The target is GDP-mannose pyrophosphatase from Deferribacterales: MHRFWKSLHSKLRYQDHVLSVEHKTYSFSKINREMPFTVVNTSDWVVVIPETIEKKFVLVKQFRVGTTSVTLEFPGGAVSAGEEPKTAAVRELEEETGLIPGKLNYLGIINPNPAFMSNRCFAYSATGCRYDGNMNLDMFEDIEVEEYRQSQFDEMVKAGKITHSIVLAAYSLHLLNSA

The starting nanobody, numbered sequentially like the target: QVQLVESGGGLVQPGGSLRLSCAASGFSLWGEDLFIVGWFRQAPGQGLEAVAAILARGGGTYYADSVKGRFTISRDNSKNTLYLQMNSLRAEDTAVYYCAAKRITTIDSTGPDEYWGQGTLVTVSS

Modelled complex:
Amino acid sequence: MHRFWKSLHSKLRYQDHVLSVEHKTYSFSKINREMPFTVVNTSDWVVVIPETIEKKFVLVKQFRVGTTSVTLEFPGGAVSAGEEPKTAAVRELEEETGLIPGKLNYLGIINPNPAFMSNRCFAYSATGCRYDGNMNLDMFEDIEVEEYRQSQFDEMVKAGKITHSIVLAAYSLHLLNSA
Amino acid sequence: QVQLVESGGGLVQPGGSLRLSCAASGFSLWGEDLFIVGWFRQAPGQGLEAVAAILARGGGTYYADSVKGRFTISRDNSKNTLYLQMNSLRAEDTAVYYCAAKRITTIDSTGPDEYWGQGTLVTVSS
Repeated sequence: MHRFWKSLHSKLRYQDHVLSVEHKTYSFSKINREMPFTVVNTSDWVVVIPETIEKKFVLVKQFRVGTTSVTLEFPGGAVSAGEEPKTAAVRELEEETGLIPGKLNYLGIINPNPAFMSNRCFAYSATGCRYDGNMNLDMFEDIEVEEYRQSQFDEMVKAGKITHSIVLAAYSLHLLNSA
Repeated sequence: QVQLVESGGGLVQPGGSLRLSCAASGFSLWGEDLFIVGWFRQAPGQGLEAVAAILARGGGTYYADSVKGRFTISRDNSKNTLYLQMNSLRAEDTAVYYCAAKRITTIDSTGPDEYWGQGTLVTVSS
């Protein structure tokens, strides 16, 4: 890729059901050195900004083990092996919210952390969403889905209540594509 | 002032029918705020079980497997009222039935997130 950097080989250091860690050795020809770097591999992700026919954003409450906290997020999740990102986006949207999109629009790719993570997050907006999906009485028993006008969501962002980096990045793509 | 009031409970023989009503006052079930609205029941010595629900916009209806095909949830927007038509009643349907409305729309709402009725007793017995 870059004319001075060349990937040589890699060594697996750790693996579980969530991620793998490898040491990738690169040569840097400007100083004739080989250097190892840590690379974390995990599945690609999707994130979906869903908007109902009433122009309400739909968010989900998620407990996140990494921060030991509940975050308010746009729906999303991992892309399964062999699954197209568009298919994963529709699936995760329905599974988490019961929504069926009227139109799904691709917004672009987000690199979660290109310094050492190899995966990508594919961002979508979903317009004309309706609760026509495979919902059950679980939603009636325990509401994990919340609707907000865009102005309400914007105030939450300004107030620091939206802290998930992928959500904020996807929203920036959404705003630029809506302008 | 703000309340859900159930009616239509009573004693009925197995195989019979009842129609429960739930009238909302002091707020709108079908207005700008999105509610999921429906019925729970509690049989003697049992926990609370969701029976049927309807989404206030979009019209989706949901039923517990134990009542599917026998119960029908419906609404009358002009009367701000929810109904449960219960057919082919069985002894195991005996319970106190509660109407509930649970808000999905949050932020800047001035009312509670959940409204509950006082309950109406349905007894299915020979």

All structures and outcomes here are computed by a structural model, so they are plausible but have not been measured.

What happens when the binder's CDR2 takes two changes, leucine 55 to tryptophan and tyrosine 62 to isoleucine?

The result is predicted to bind better and becomes the working design. The starting nanobody has no reliable placement on the target. Now Trp55 lies against target Gly98, Tyr131, Asp132 and Met135 and hydrogen-bonds to the backbone of Gly133, while Ile62 meets the hydrophobic target residues Met135 and Leu137. This trial alone cannot divide the credit between the changes.

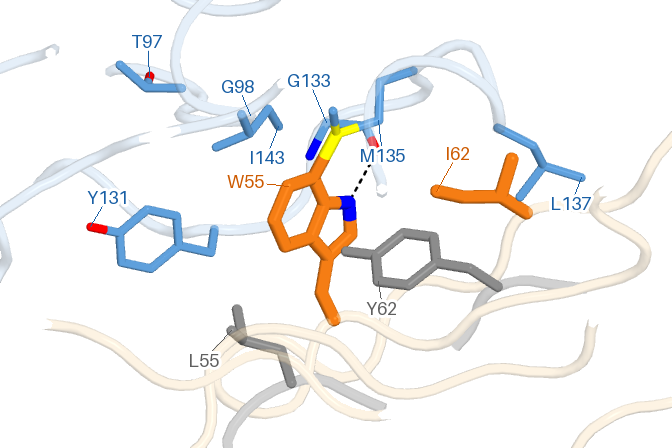
Leucine 55 to tryptophan and tyrosine 62 to isoleucine, with old side chains gray, new ones orange, and target residues, including Tyr131, Met135 and Leu137, blue. In every panel, a dashed line is a polar contact in that particular model; the text goes by what most predictions agree on, which may be fewer bonds.

What does changing the binder's tryptophan 55 to glutamate do?

It is expected to reduce affinity. The model no longer places the binder with any certainty, so there are no new contacts to inspect. A negative charge may be poorly suited to a site flanked by target Asp132 and Met135.

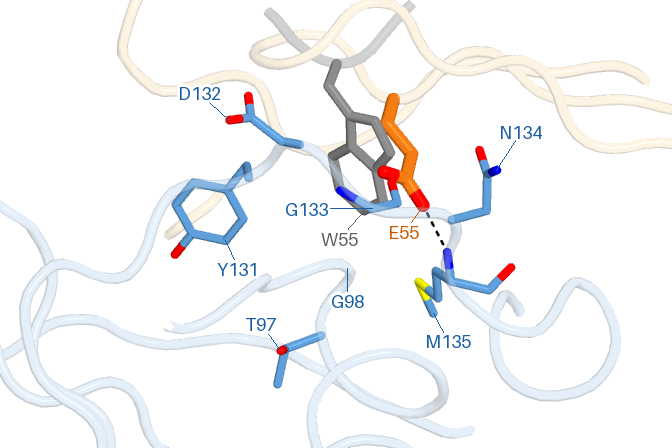
Tryptophan 55 to glutamate, near target Tyr131, Asp132 and Met135.

And reverting the binder's isoleucine 62 to tyrosine?

This is predicted to bind far worse. Ile62 rests against target Met135 and Leu137, whereas with tyrosine the complex has no dependable arrangement. Trp55 is therefore not enough by itself, and this hydrophobic patch probably suits a compact aliphatic side chain better than a large ring with a polar tip.

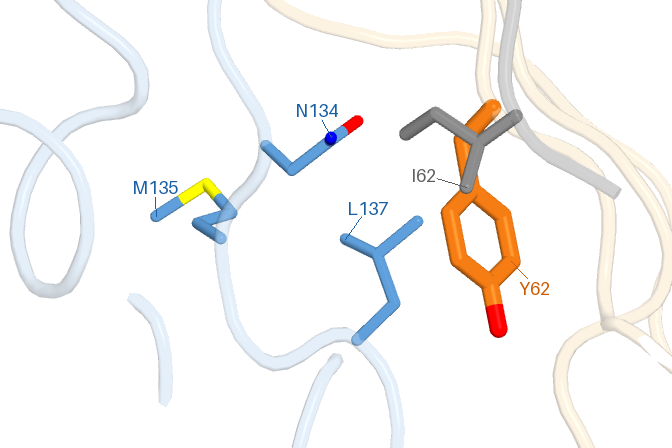
Isoleucine 62 to tyrosine, beside target Asn134, Met135 and Leu137.

How does the binder fare with isoleucine 36 to phenylalanine in CDR1 plus alanine 101 to leucine in CDR3?

The pair is computed to be unfavorable. Beforehand, Ile36 sits against target Phe140 and Ala101 just grazes it; afterward, the binder's position is uncertain. Both changes add bulk and may crowd that ring, though either could be responsible.

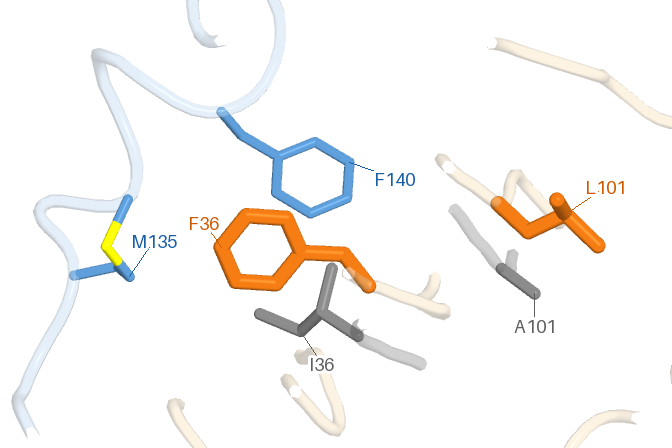
Isoleucine 36 to phenylalanine and alanine 101 to leucine, with target Met135 and Phe140.

What about tryptophan 55 to valine in the binder's CDR2?

It is predicted to bind about equally well, and the working design keeps tryptophan. Valine still reaches target Tyr131 and Met135 but gives up Gly98, Asp132 and the hydrogen bond to Gly133. Elsewhere, binder Phe35 loses its contacts, while binder Leu34, Ile36 and Ala50 pick up target Tyr131, Ile143 and Glu141, respectively. That repacking may compensate for the smaller side chain.

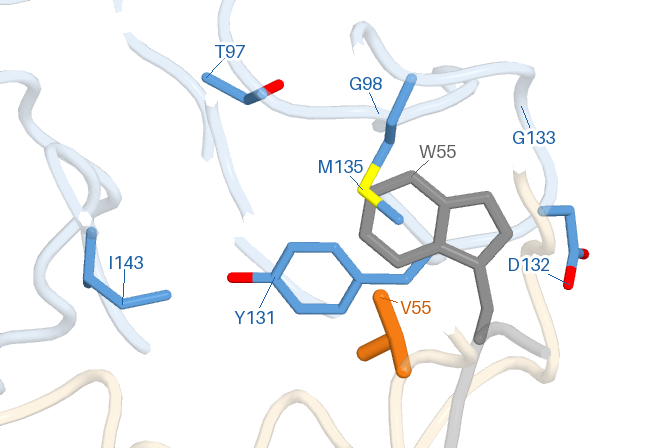
Tryptophan 55 to valine, among target Gly98, Tyr131, Gly133 and Met135.

What follows from changing threonine 105 to glycine in the binder's CDR3?

This is expected to enhance affinity and is carried forward. Threonine only skims the target strand from Val145 to Glu147, but glycine forms backbone-to-backbone hydrogen bonds with Val145 and Glu147. Removing the side chain likely lets the main chains come close enough to pair. Binder Arg57 also gains a salt bridge to target Glu54, and binder Ile107 reaches target Gln152, although binder Asp113 now sits near the like charge of target Glu144.

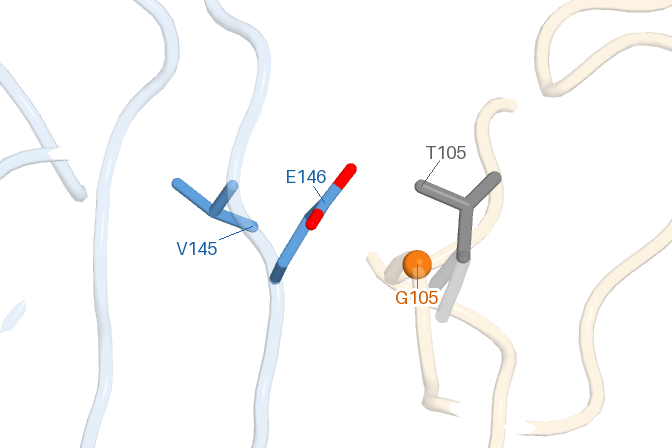
Threonine 105 to glycine, alongside target Val145 and Glu146.

Farther along that loop, what is the effect of isoleucine 107 to lysine?

The change is expected to hurt. Isoleucine contacts target Tyr148 and Gln152, while lysine keeps only Tyr148. The salt bridge from binder Arg57 to target Glu54 also disappears, as do the contacts of binder Ile104 with target Glu146 and binder Trp116 with target Glu141. A branched hydrophobic side chain may steady the loop better than a flexible, charged one.

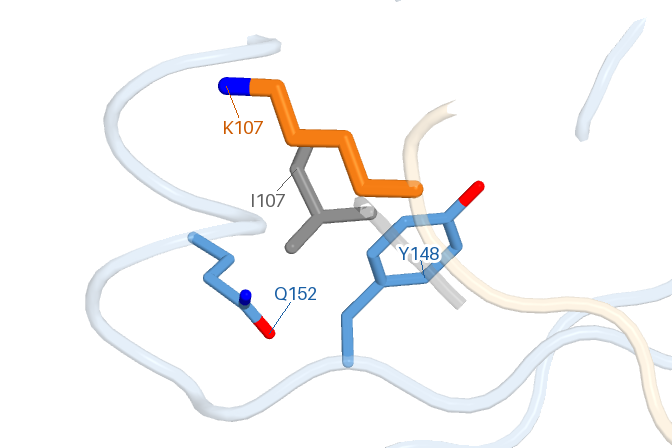
Isoleucine 107 to lysine, next to target Tyr148 and Gln152.

How does phenylalanine 35 to leucine in the binder's CDR1 turn out?

It is predicted to bind far better and joins the working design. Phenylalanine touches target Tyr131, Ile143 and Val145, and leucine retains just Tyr131 and Val145. The contacts do not explain so large a gain. Possibly leucine fits this hydrophobic surface with less strain than a rigid ring.

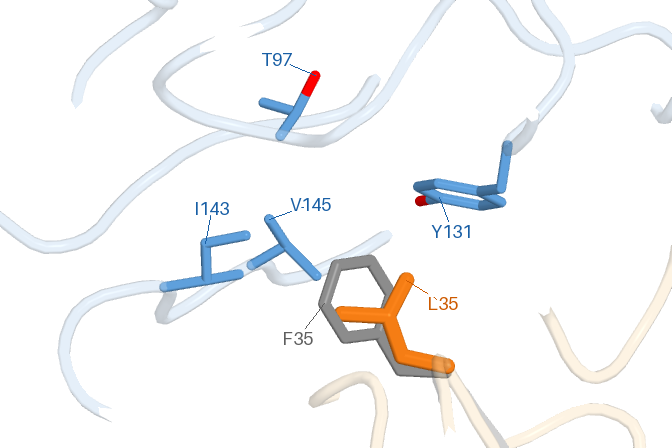
Phenylalanine 35 to leucine, with target Tyr131, Ile143 and Val145.

What comes of changing isoleucine 104 to leucine in the binder's CDR3?

It is computed to be unfavorable. Isoleucine lies across target Tyr131, Val145, Glu146 and Glu147, and leucine keeps all but Glu146. Since the two match in size and are similarly hydrophobic, the position of the branch probably matters for fitting against this strand.

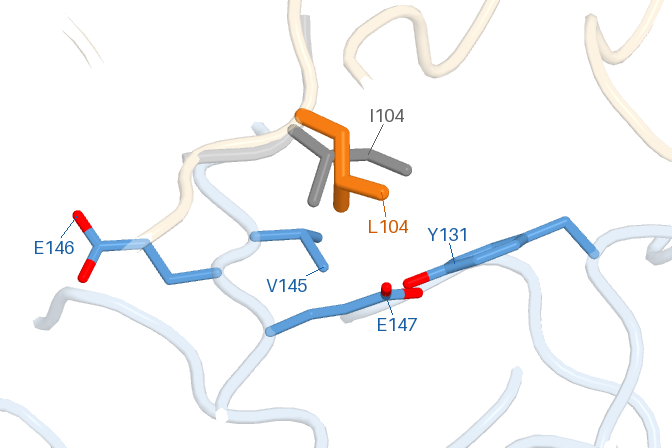
Isoleucine 104 to leucine, by target Tyr131, Val145, Glu146 and Glu147.

What if the change is arginine 57 to phenylalanine in the binder's CDR2?

That is expected to reduce affinity sharply. Arginine forms salt bridges with target Glu54 and Glu147 and leans on Tyr131. Phenylalanine cannot pair with either acid and makes only glancing contact with Glu54 and Tyr131. The lost charge pairing is the likely cause, and a new contact between binder Lys102 and target Ile143 does not make up for it.

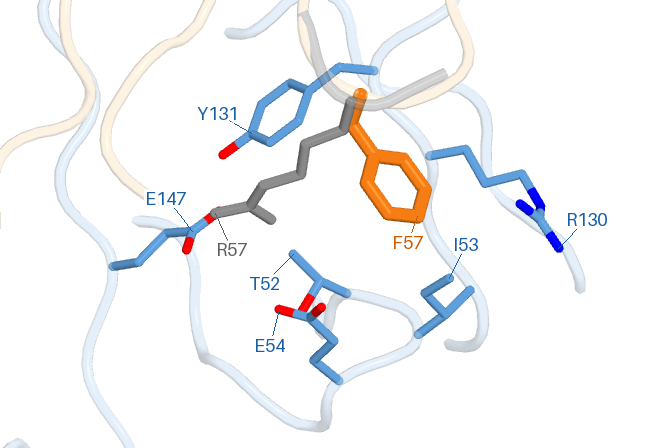
Arginine 57 to phenylalanine, near target Glu54, Tyr131 and Glu147.

What happens in a trial combining the binder's tryptophan 55 to histidine in CDR2 with threonine 106 to histidine in CDR3?

The combination is predicted to bind much worse. His55 merely brushes target Gly133, without tryptophan's broad packing or hydrogen bond, while position 106 stays at the fringe of target Glu147 and Tyr148. Binder Arg57 loses its bridge to target Glu54, binder Lys102 its hydrogen bond to target Glu141, and binder Ile104 its contact with target Val145. The contacts point toward position 55, but neither change is tested alone.

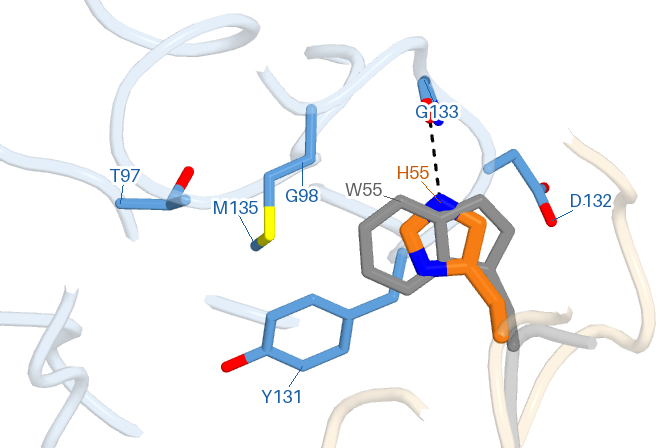
Tryptophan 55 to histidine, with target Gly98, Tyr131, Gly133 and Met135.

How does the binder respond to isoleucine 104 to lysine?

This change is expected to hurt. Lysine keeps contact with target Tyr131, Val145 and Glu147 and adds a salt bridge to Glu147, but loses Glu146. Meanwhile, binder Arg57 parts from target Glu147 and Tyr131. The lysine appears to take over an acid that already has a partner, so the new bridge may add little.

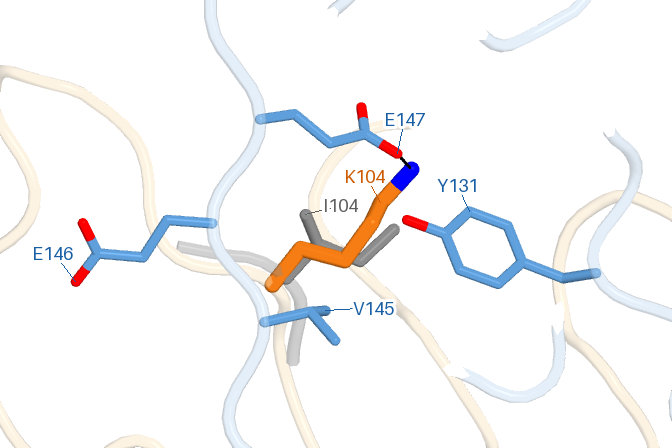
Isoleucine 104 to lysine, beside target Tyr131, Glu146 and Glu147.

What does glycine 105 to proline do in the binder's CDR3?

It is computed to be unfavorable. The backbone hydrogen bonds to target Val145 and Glu147 give way to faint contact with the strand. Proline lacks an amide hydrogen and restricts the backbone, and like threonine it probably obstructs close pairing. Binder Trp55 also loses target Met135, and added contacts with target Phe140, Glu141 and Ile143 do not compensate.

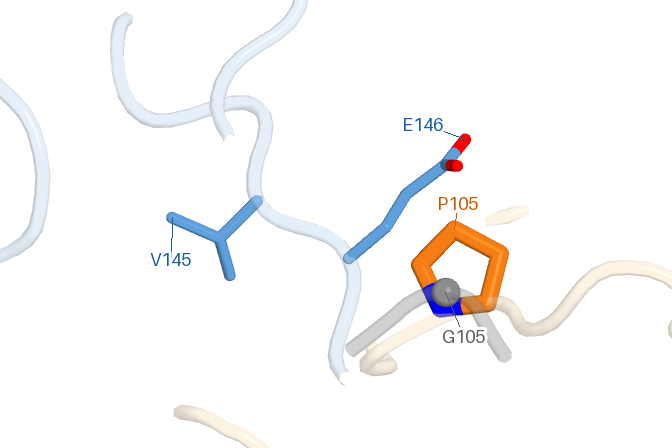
Glycine 105 to proline, alongside target Val145 and Glu146.

And tryptophan 55 to isoleucine in the binder's CDR2?

This is predicted to bind far worse. Of tryptophan's target partners, isoleucine keeps only Tyr131, losing Gly98, Asp132, Gly133 and Met135. Binder Lys102 and Ile107 gain target Ile143 and Met156, respectively, without offsetting the loss. The similar valine is tolerated in an earlier working design, perhaps because it keeps target Met135 and its neighbors can repack there.

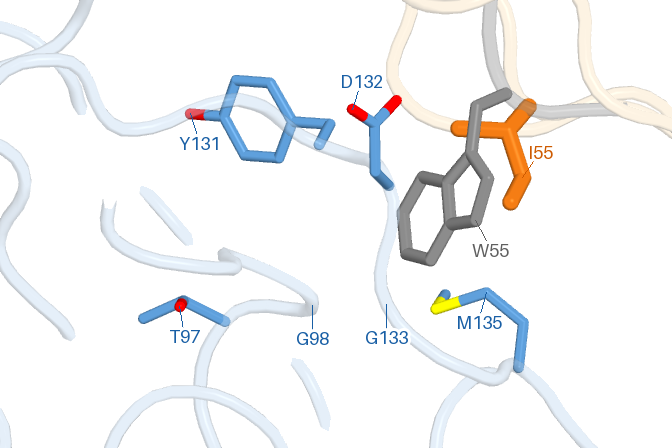
Tryptophan 55 to isoleucine, among target Gly98, Tyr131, Asp132 and Met135.

What is the effect of isoleucine 104 to serine in the binder's CDR3?

It is expected to reduce affinity. Serine touches target Val145 and Glu147 and hydrogen-bonds to the latter, but no longer reaches Tyr131 or Glu146. The binder shifts, gaining contacts with target Glu54, Met139 and Ile143, while its Trp55 loses packing with target Asp132 and Gly133 and its Ala50 leaves target Leu137. Isoleucine's shape and bulk may help keep the interface aligned.

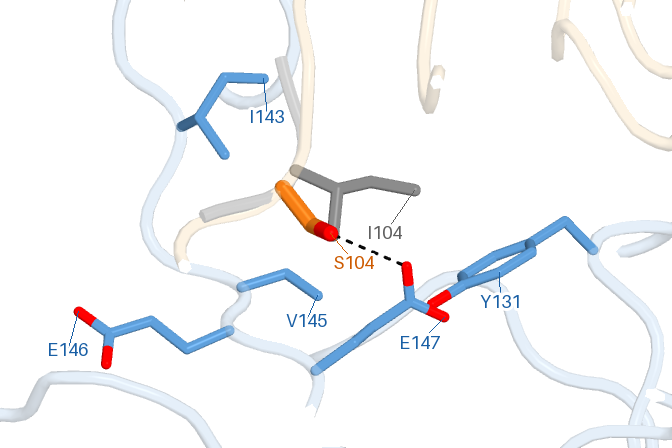
Isoleucine 104 to serine, near target Tyr131, Val145, Glu146 and Glu147.

Which design comes out best overall?

It carries phenylalanine 35 to leucine, leucine 55 to tryptophan, tyrosine 62 to isoleucine and threonine 105 to glycine. It is predicted to bind far better than the start, with a confidently modelled interface.

Its sequence is: QVQLVESGGGLVQPGGSLRLSCAASGFSLWGEDLLIVGWFRQAPGQGLEAVAAIWARGGGTIYADSVKGRFTISRDNSKNTLYLQMNSLRAEDTAVYYCAAKRIGTIDSTGPDEYWGQGTLVTVSS

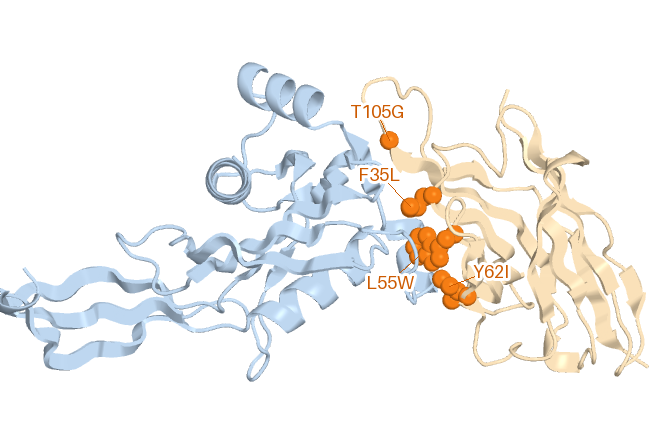
The whole final complex, with the target pale blue, the binder pale orange and the side chains that differ from the start as orange spheres.

So what does this target want from a binder?

Around target Tyr131, the predictions favor leucine over phenylalanine at binder position 35, and tryptophan at 55 to cover the loop and hydrogen-bond to its backbone. They favor a compact hydrophobic residue at binder position 62, against target Leu137, and arginine at 57 to pair with target Glu54 and Glu147.

Along the target strand from Val145 to Tyr148, they favor binder Ile104 for its shape, Gly105 for backbone pairing and Ile107 for packing. Target Phe140 is surrounded by binder Ile36, Phe40, Ala100, Lys102, Glu114 and Trp116, with Lys102 also hydrogen-bonding to the nearby target backbone, though most of these positions go untested.

The predictions argue against glutamate or isoleucine at binder position 55, phenylalanine at 57, tyrosine at 62, threonine or proline at 105, and lysine at 107. They also disfavor enlarging 36 and 101 together, or placing histidines at both 55 and 106. At 104, they prefer isoleucine to every replacement tried, even those offering a new salt bridge or hydrogen bond.